The target was the RNA-binding protein KhpA from Armatimonadota, or possibly one domain of it.

Target sequence: MSAEPTSPNEDPVAGLLLCIVRGIVDQPDRVELRSIDHGSETSYEVAVAQEDLGKVIGRQGRVANALRQAARAAAMPTRRRVQVEIVS

Starting nanobody, numbered sequentially along the chain: DVQLQASGGGSVQAGGSLRLSCVASQNILTNSVLGWYRQVPGSQRERVALILGGVTKYAGSVEGRFTISRDNAKNSIYLQMNNLKPEDSAVYYCRATGLRSYWGQGTQVTVSS

Every structure and binding outcome here came from prediction, and none was measured.

Model output for the first mutant, Y102R in the binder's CDR3, indicated impaired binding. The tyrosine had made no steady contact with the target, and with arginine there the complex could not be modelled reliably. The contacts did not explain the loss, and the starting design remained the incumbent.

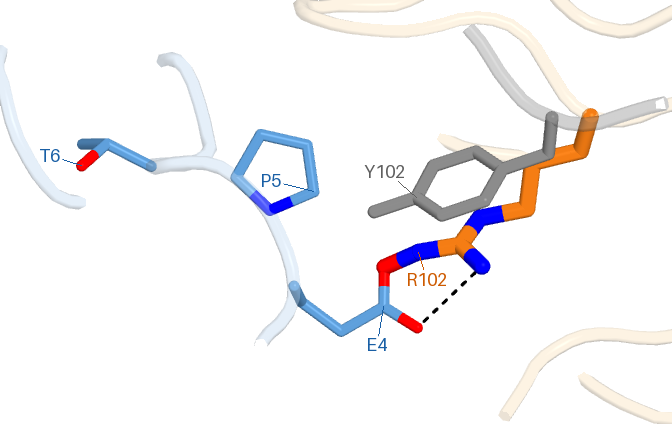
Y102R near target E4, P5 and T6, with the old side chain gray, the new one orange and target residues blue. Each close-up shows one of several predicted models, with close polar atoms joined by dashes; a bond that most other predictions lack is treated as absent in the text.

Following T97L, also in CDR3, the binder was predicted to bind more strongly. Threonine had offered only a backbone hydrogen bond to target R22. Leucine kept that bond and also packed against target R22 and D29, although binder L99 lost contact with target T6. Charged side chains have hydrocarbon stems, and covering these with a larger nonpolar group probably helped. This mutant became the incumbent.

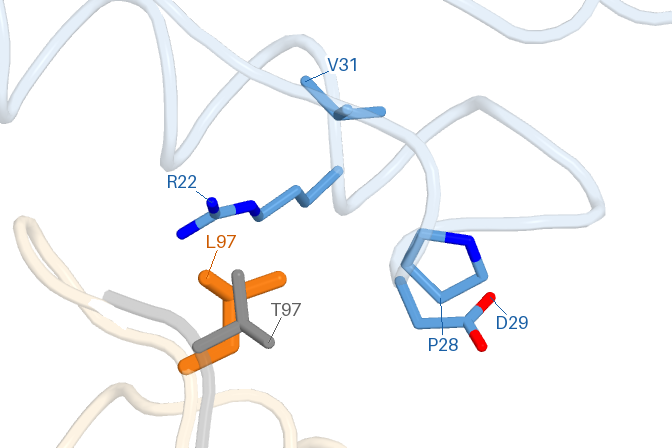
T97L with target R22, P28, D29 and V31.

The predicted outcome for R100H in CDR3, relative to the incumbent, was a large loss. The arginine had no lasting target contact, yet the histidine mutant could not be placed with confidence. No lost contact accounted for this, and R100 stayed.

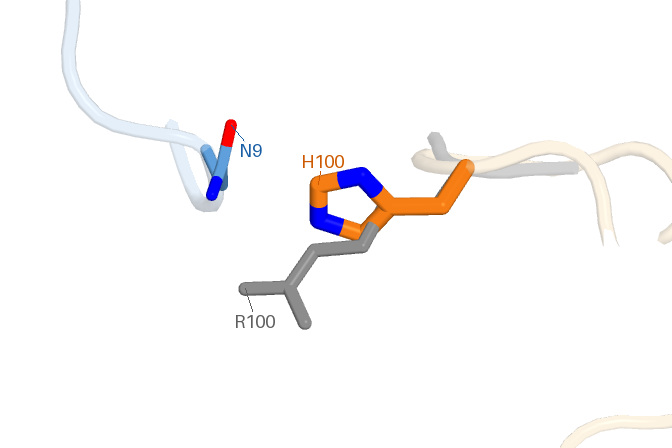
R100H overlaid on the earlier design's pose, near target N9.

Model output for L52I in CDR2 showed essentially unaltered binding. Isoleucine lay against target R22 and P28 just as leucine had, suggesting that this surface tolerated either branching pattern. The incumbent kept its leucine.

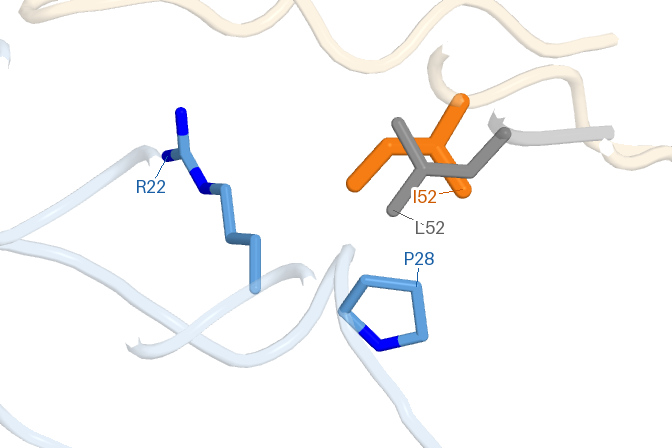
L52I with target R22 and P28.

Following L97A and G98S together in CDR3, the binder was expected to bind far more weakly. Both original residues had hydrogen bonded to target R22 through their backbones, and the leucine had also packed against target R22 and D29. The mutant had no dependable binding arrangement. Shrinking the leucine plausibly cost packing, but the two effects could not be separated, and both edits were dropped.

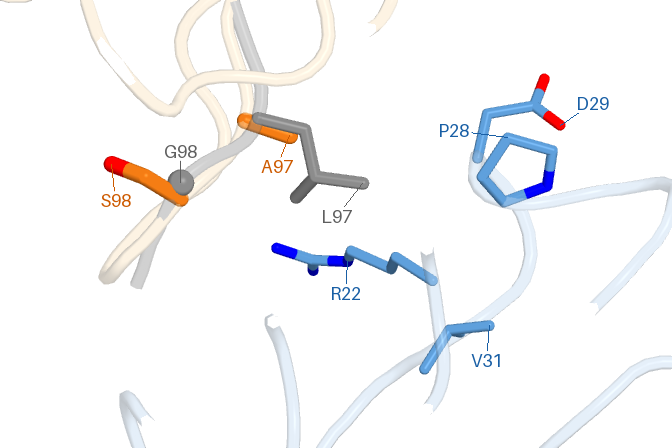
L97A and G98S overlaid on the earlier design's pose, with target R22, P28, D29 and V31.

For L52K, the computed outcome was a loss. Lysine still lay against target R22 but gave up the leucine's contact with target P28. It also brought a positive charge close to that arginine, which may have added to the cost. The incumbent stood.

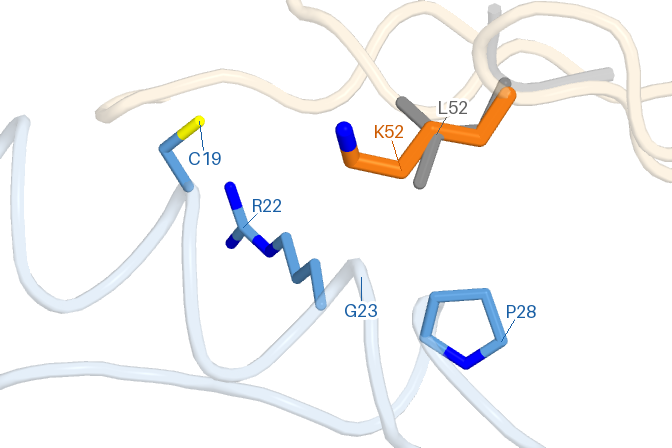
L52K with target C19, R22, G23 and P28.

Model output for K57R in CDR2 pointed to severely impaired binding. The lysine had only grazed target D26 and P28, and the arginine mutant gave no trustworthy complex. Charge was conserved, and such light contacts did not explain so large an effect. K57 was retained.

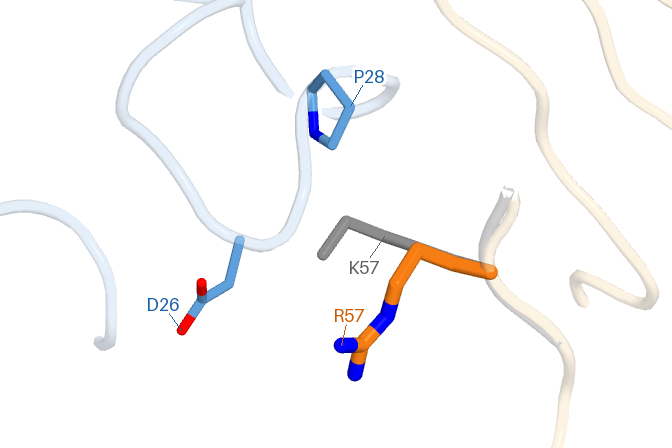
K57R overlaid on the earlier design's pose, with target D26 and P28.

Following V33W in CDR1 and L50K in CDR2, predicted binding was much weaker. Both original side chains had rested on target P28 and D29, with the valine also reaching target R22. The mutant could not be positioned reliably. Tryptophan may have crowded this patch, or lysine may have been a poor partner for the nonpolar proline ring. Neither edit was tested alone, and neither was kept.

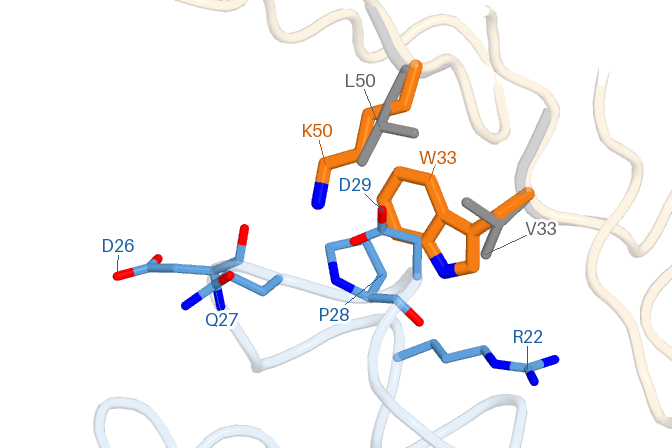
V33W and L50K overlaid on the earlier design's pose, with target R22, D26, Q27, P28 and D29.

The modelled outcome for L52Y in CDR2 with L99V in CDR3 was a gain. The tyrosine kept contact with target R22 and, in this model, exchanged packing on target P28 for a hydrogen bond to the backbone of target C19. The valine touched target P8 and L18, where leucine had touched A14 and L18. An aromatic ring can stack well against arginine, but either edit could have supplied the benefit. Both entered the incumbent.

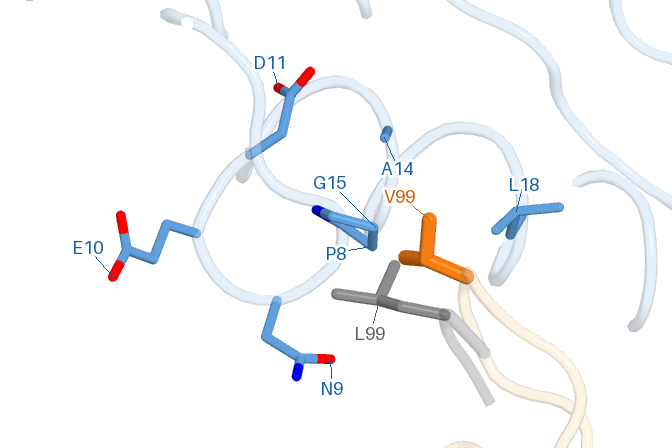
L99V with target P8, N9, E10, D11, A14, G15 and L18.

Model output for Y52H with R95Y in CDR3 indicated greatly impaired binding. Histidine stayed against target R22 and hydrogen bonded to its backbone instead of that of target C19. Binder R95 had made a hydrogen bond to the backbone of target D29 and a salt bridge with target E32, whereas tyrosine merely leaned on D29. Binder R47 also lost its hydrogen bond to target Q27, and binder V99 left target L18. Removing a positive charge from this acidic patch was a plausible cause, though the histidine could have contributed. The pair was discarded.

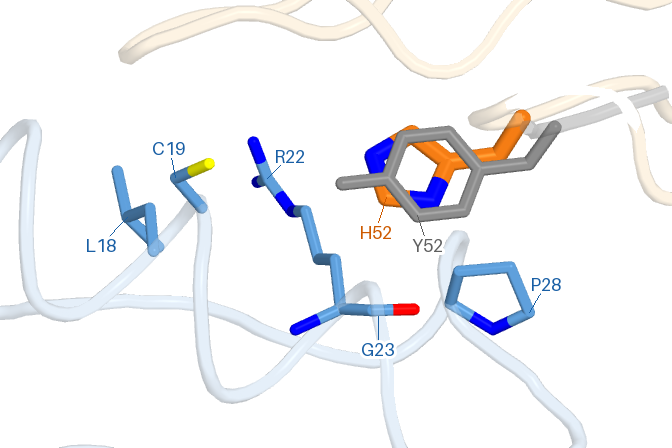
Y52H with target L18, C19, R22, G23 and P28.

Following G98F, the binder was predicted to bind more tightly. Glycine had supplied only its backbone hydrogen bond to target R22. Phenylalanine preserved it and packed against target P5 through P8, G15 and L18. Binder N31 gained contact with target P8, while binder V99 moved from target L18 to E4. The ring appeared to fill a largely nonpolar space between the target's N-terminal segment and the following helix. This mutant became the incumbent.

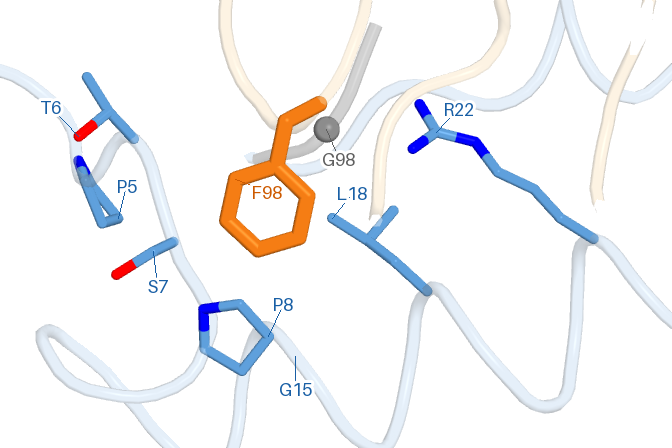
G98F with target P5, T6, S7, P8, G15, L18 and R22.

For N31Y in CDR1, the computed outcome was a gain. Asparagine had touched only target P8. Tyrosine lay along target T6, S7 and P8 and hydrogen bonded to the T6 backbone, which apparently outweighed the loss of binder L97's backbone bond to target R22. A broad ring with a polar tip seemed to suit a stretch offering both proline and exposed backbone. The edit was carried forward.

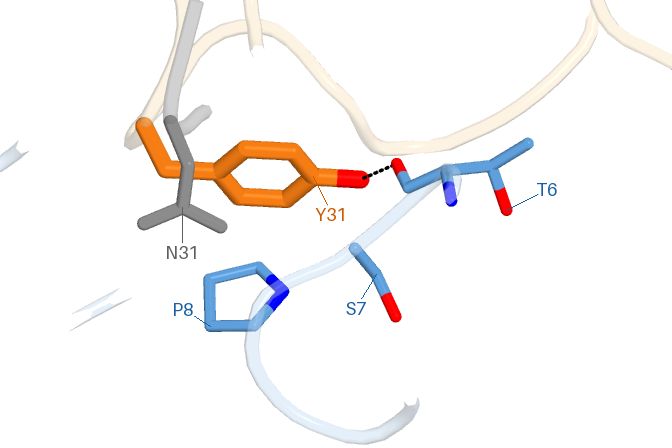
N31Y with target T6, S7 and P8.

Model output for Y31I showed impaired binding. Isoleucine retained only the contact with target P8, losing the hydrogen bond and the packing along target T6 and S7. Binder F98 also slipped off target P5. Nonpolar character alone was apparently insufficient, and Y31 stayed.

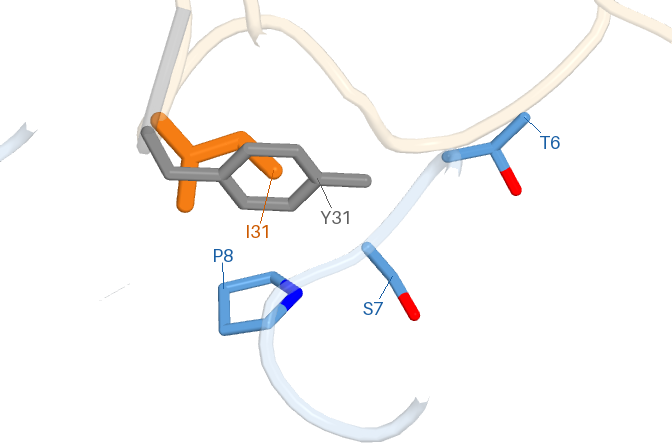
Y31I with target T6, S7 and P8.

Following Y52W, the binder was expected to bind about as strongly as before. In the incumbent, the tyrosine now rested on target R22 and P28, without its earlier hydrogen bond. Tryptophan rested on target C19 and R22, and binder L97 regained its backbone bond to R22. These exchanges seemed to balance, so the tyrosine remained.

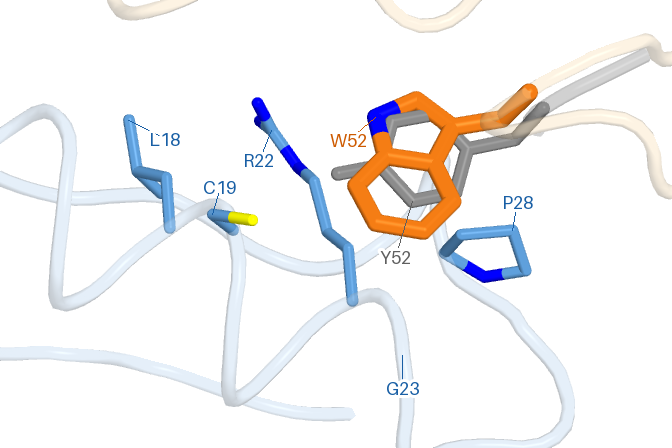
Y52W with target L18, C19, R22, G23 and P28.

The predicted outcome for Y31Q was a large loss. Glutamine can form hydrogen bonds, but it did not reproduce the tyrosine's bond to target T6 and touched only target P8. As with isoleucine, the ring's reach was probably missed, although the contacts did not explain why glutamine fared even worse. The incumbent was unchanged.

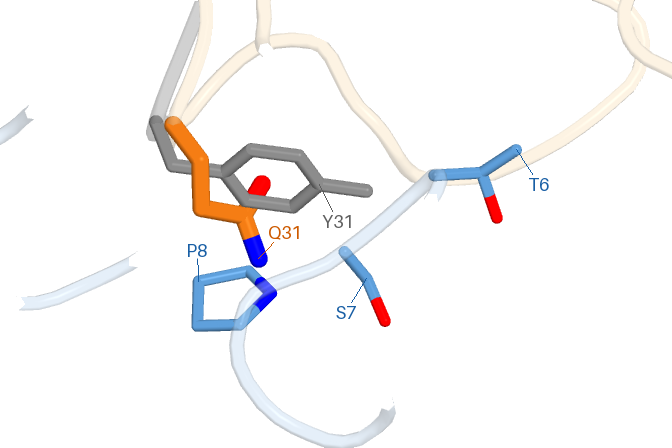
Y31Q with target T6, S7 and P8.

Model output for F98L indicated sharply impaired binding. Leucine kept the backbone bond to target R22, but of the surface that phenylalanine had covered, it reached only target P8. Binder Y31 lost its hydrogen bond to target T6 and its contact with target S7, and binder V99 lost target E4. The larger ring thus seemed both to fill space and to support neighboring contacts. F98 was kept.

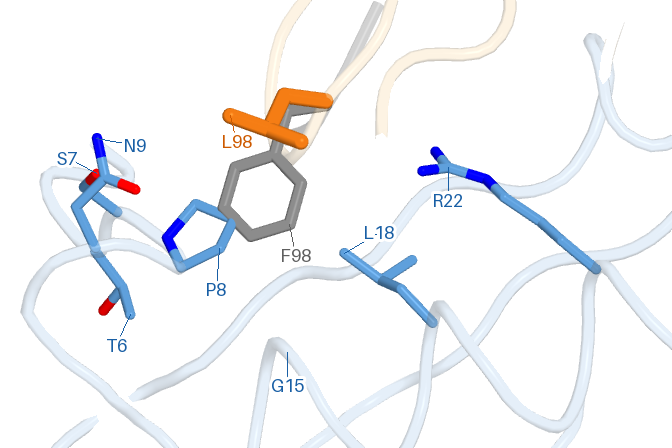
F98L with target T6, S7, P8, N9, G15, L18 and R22.

The best design overall carried N31Y, L52Y, T97L, G98F and L99V. It had a confidently modelled interface and was predicted to bind far better than the starting nanobody.

Final sequence: DVQLQASGGGSVQAGGSLRLSCVASQNILTYSVLGWYRQVPGSQRERVALIYGGVTKYAGSVEGRFTISRDNAKNSIYLQMNNLKPEDSAVYYCRALFVRSYWGQGTQVTVSS

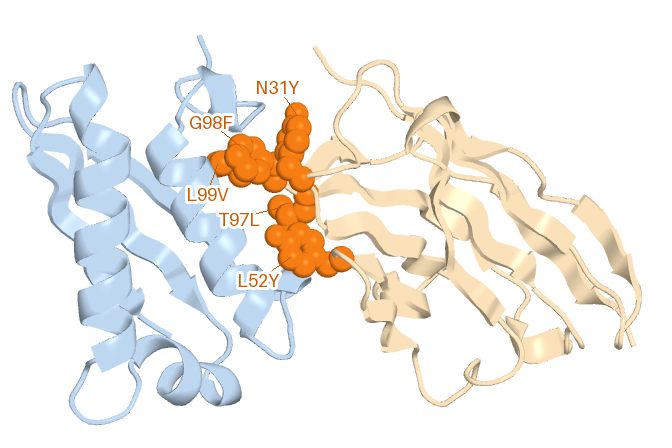
The final complex, with the target pale blue, the binder pale orange and side chains differing from the start as orange spheres.

The predictions favored a binder that covered two neighboring target surfaces. The first, running from target E4 to P8 and on to G15 and L18, favored aromatic side chains: phenylalanine at binder position 98 for broad packing, and tyrosine at 31 for packing plus a hydrogen bond to the target's backbone. Binder V99 sat alongside them, though its own contribution was never isolated.

The second, around target R22, P28 and D29, favored uncharged packing from binder V33, L50, L97 and position 52, where isoleucine matched leucine and tryptophan matched tyrosine. Polar contacts completed it: binder F98's backbone bonded to target R22, framework residues Y37 and R47 gave target D29 a hydrogen bond and a salt bridge, and binder K57 bonded to the backbone of target D26.

In the binder, the predictions argued against giving up the rings at 31 and 98 or placing lysine at 52, and they disfavored the paired edits at 33 and 50, 97 and 98, and 52 and 95. They also favored leaving K57, R100 and Y102 alone, since replacing each was costly despite its having little or no contact with the target.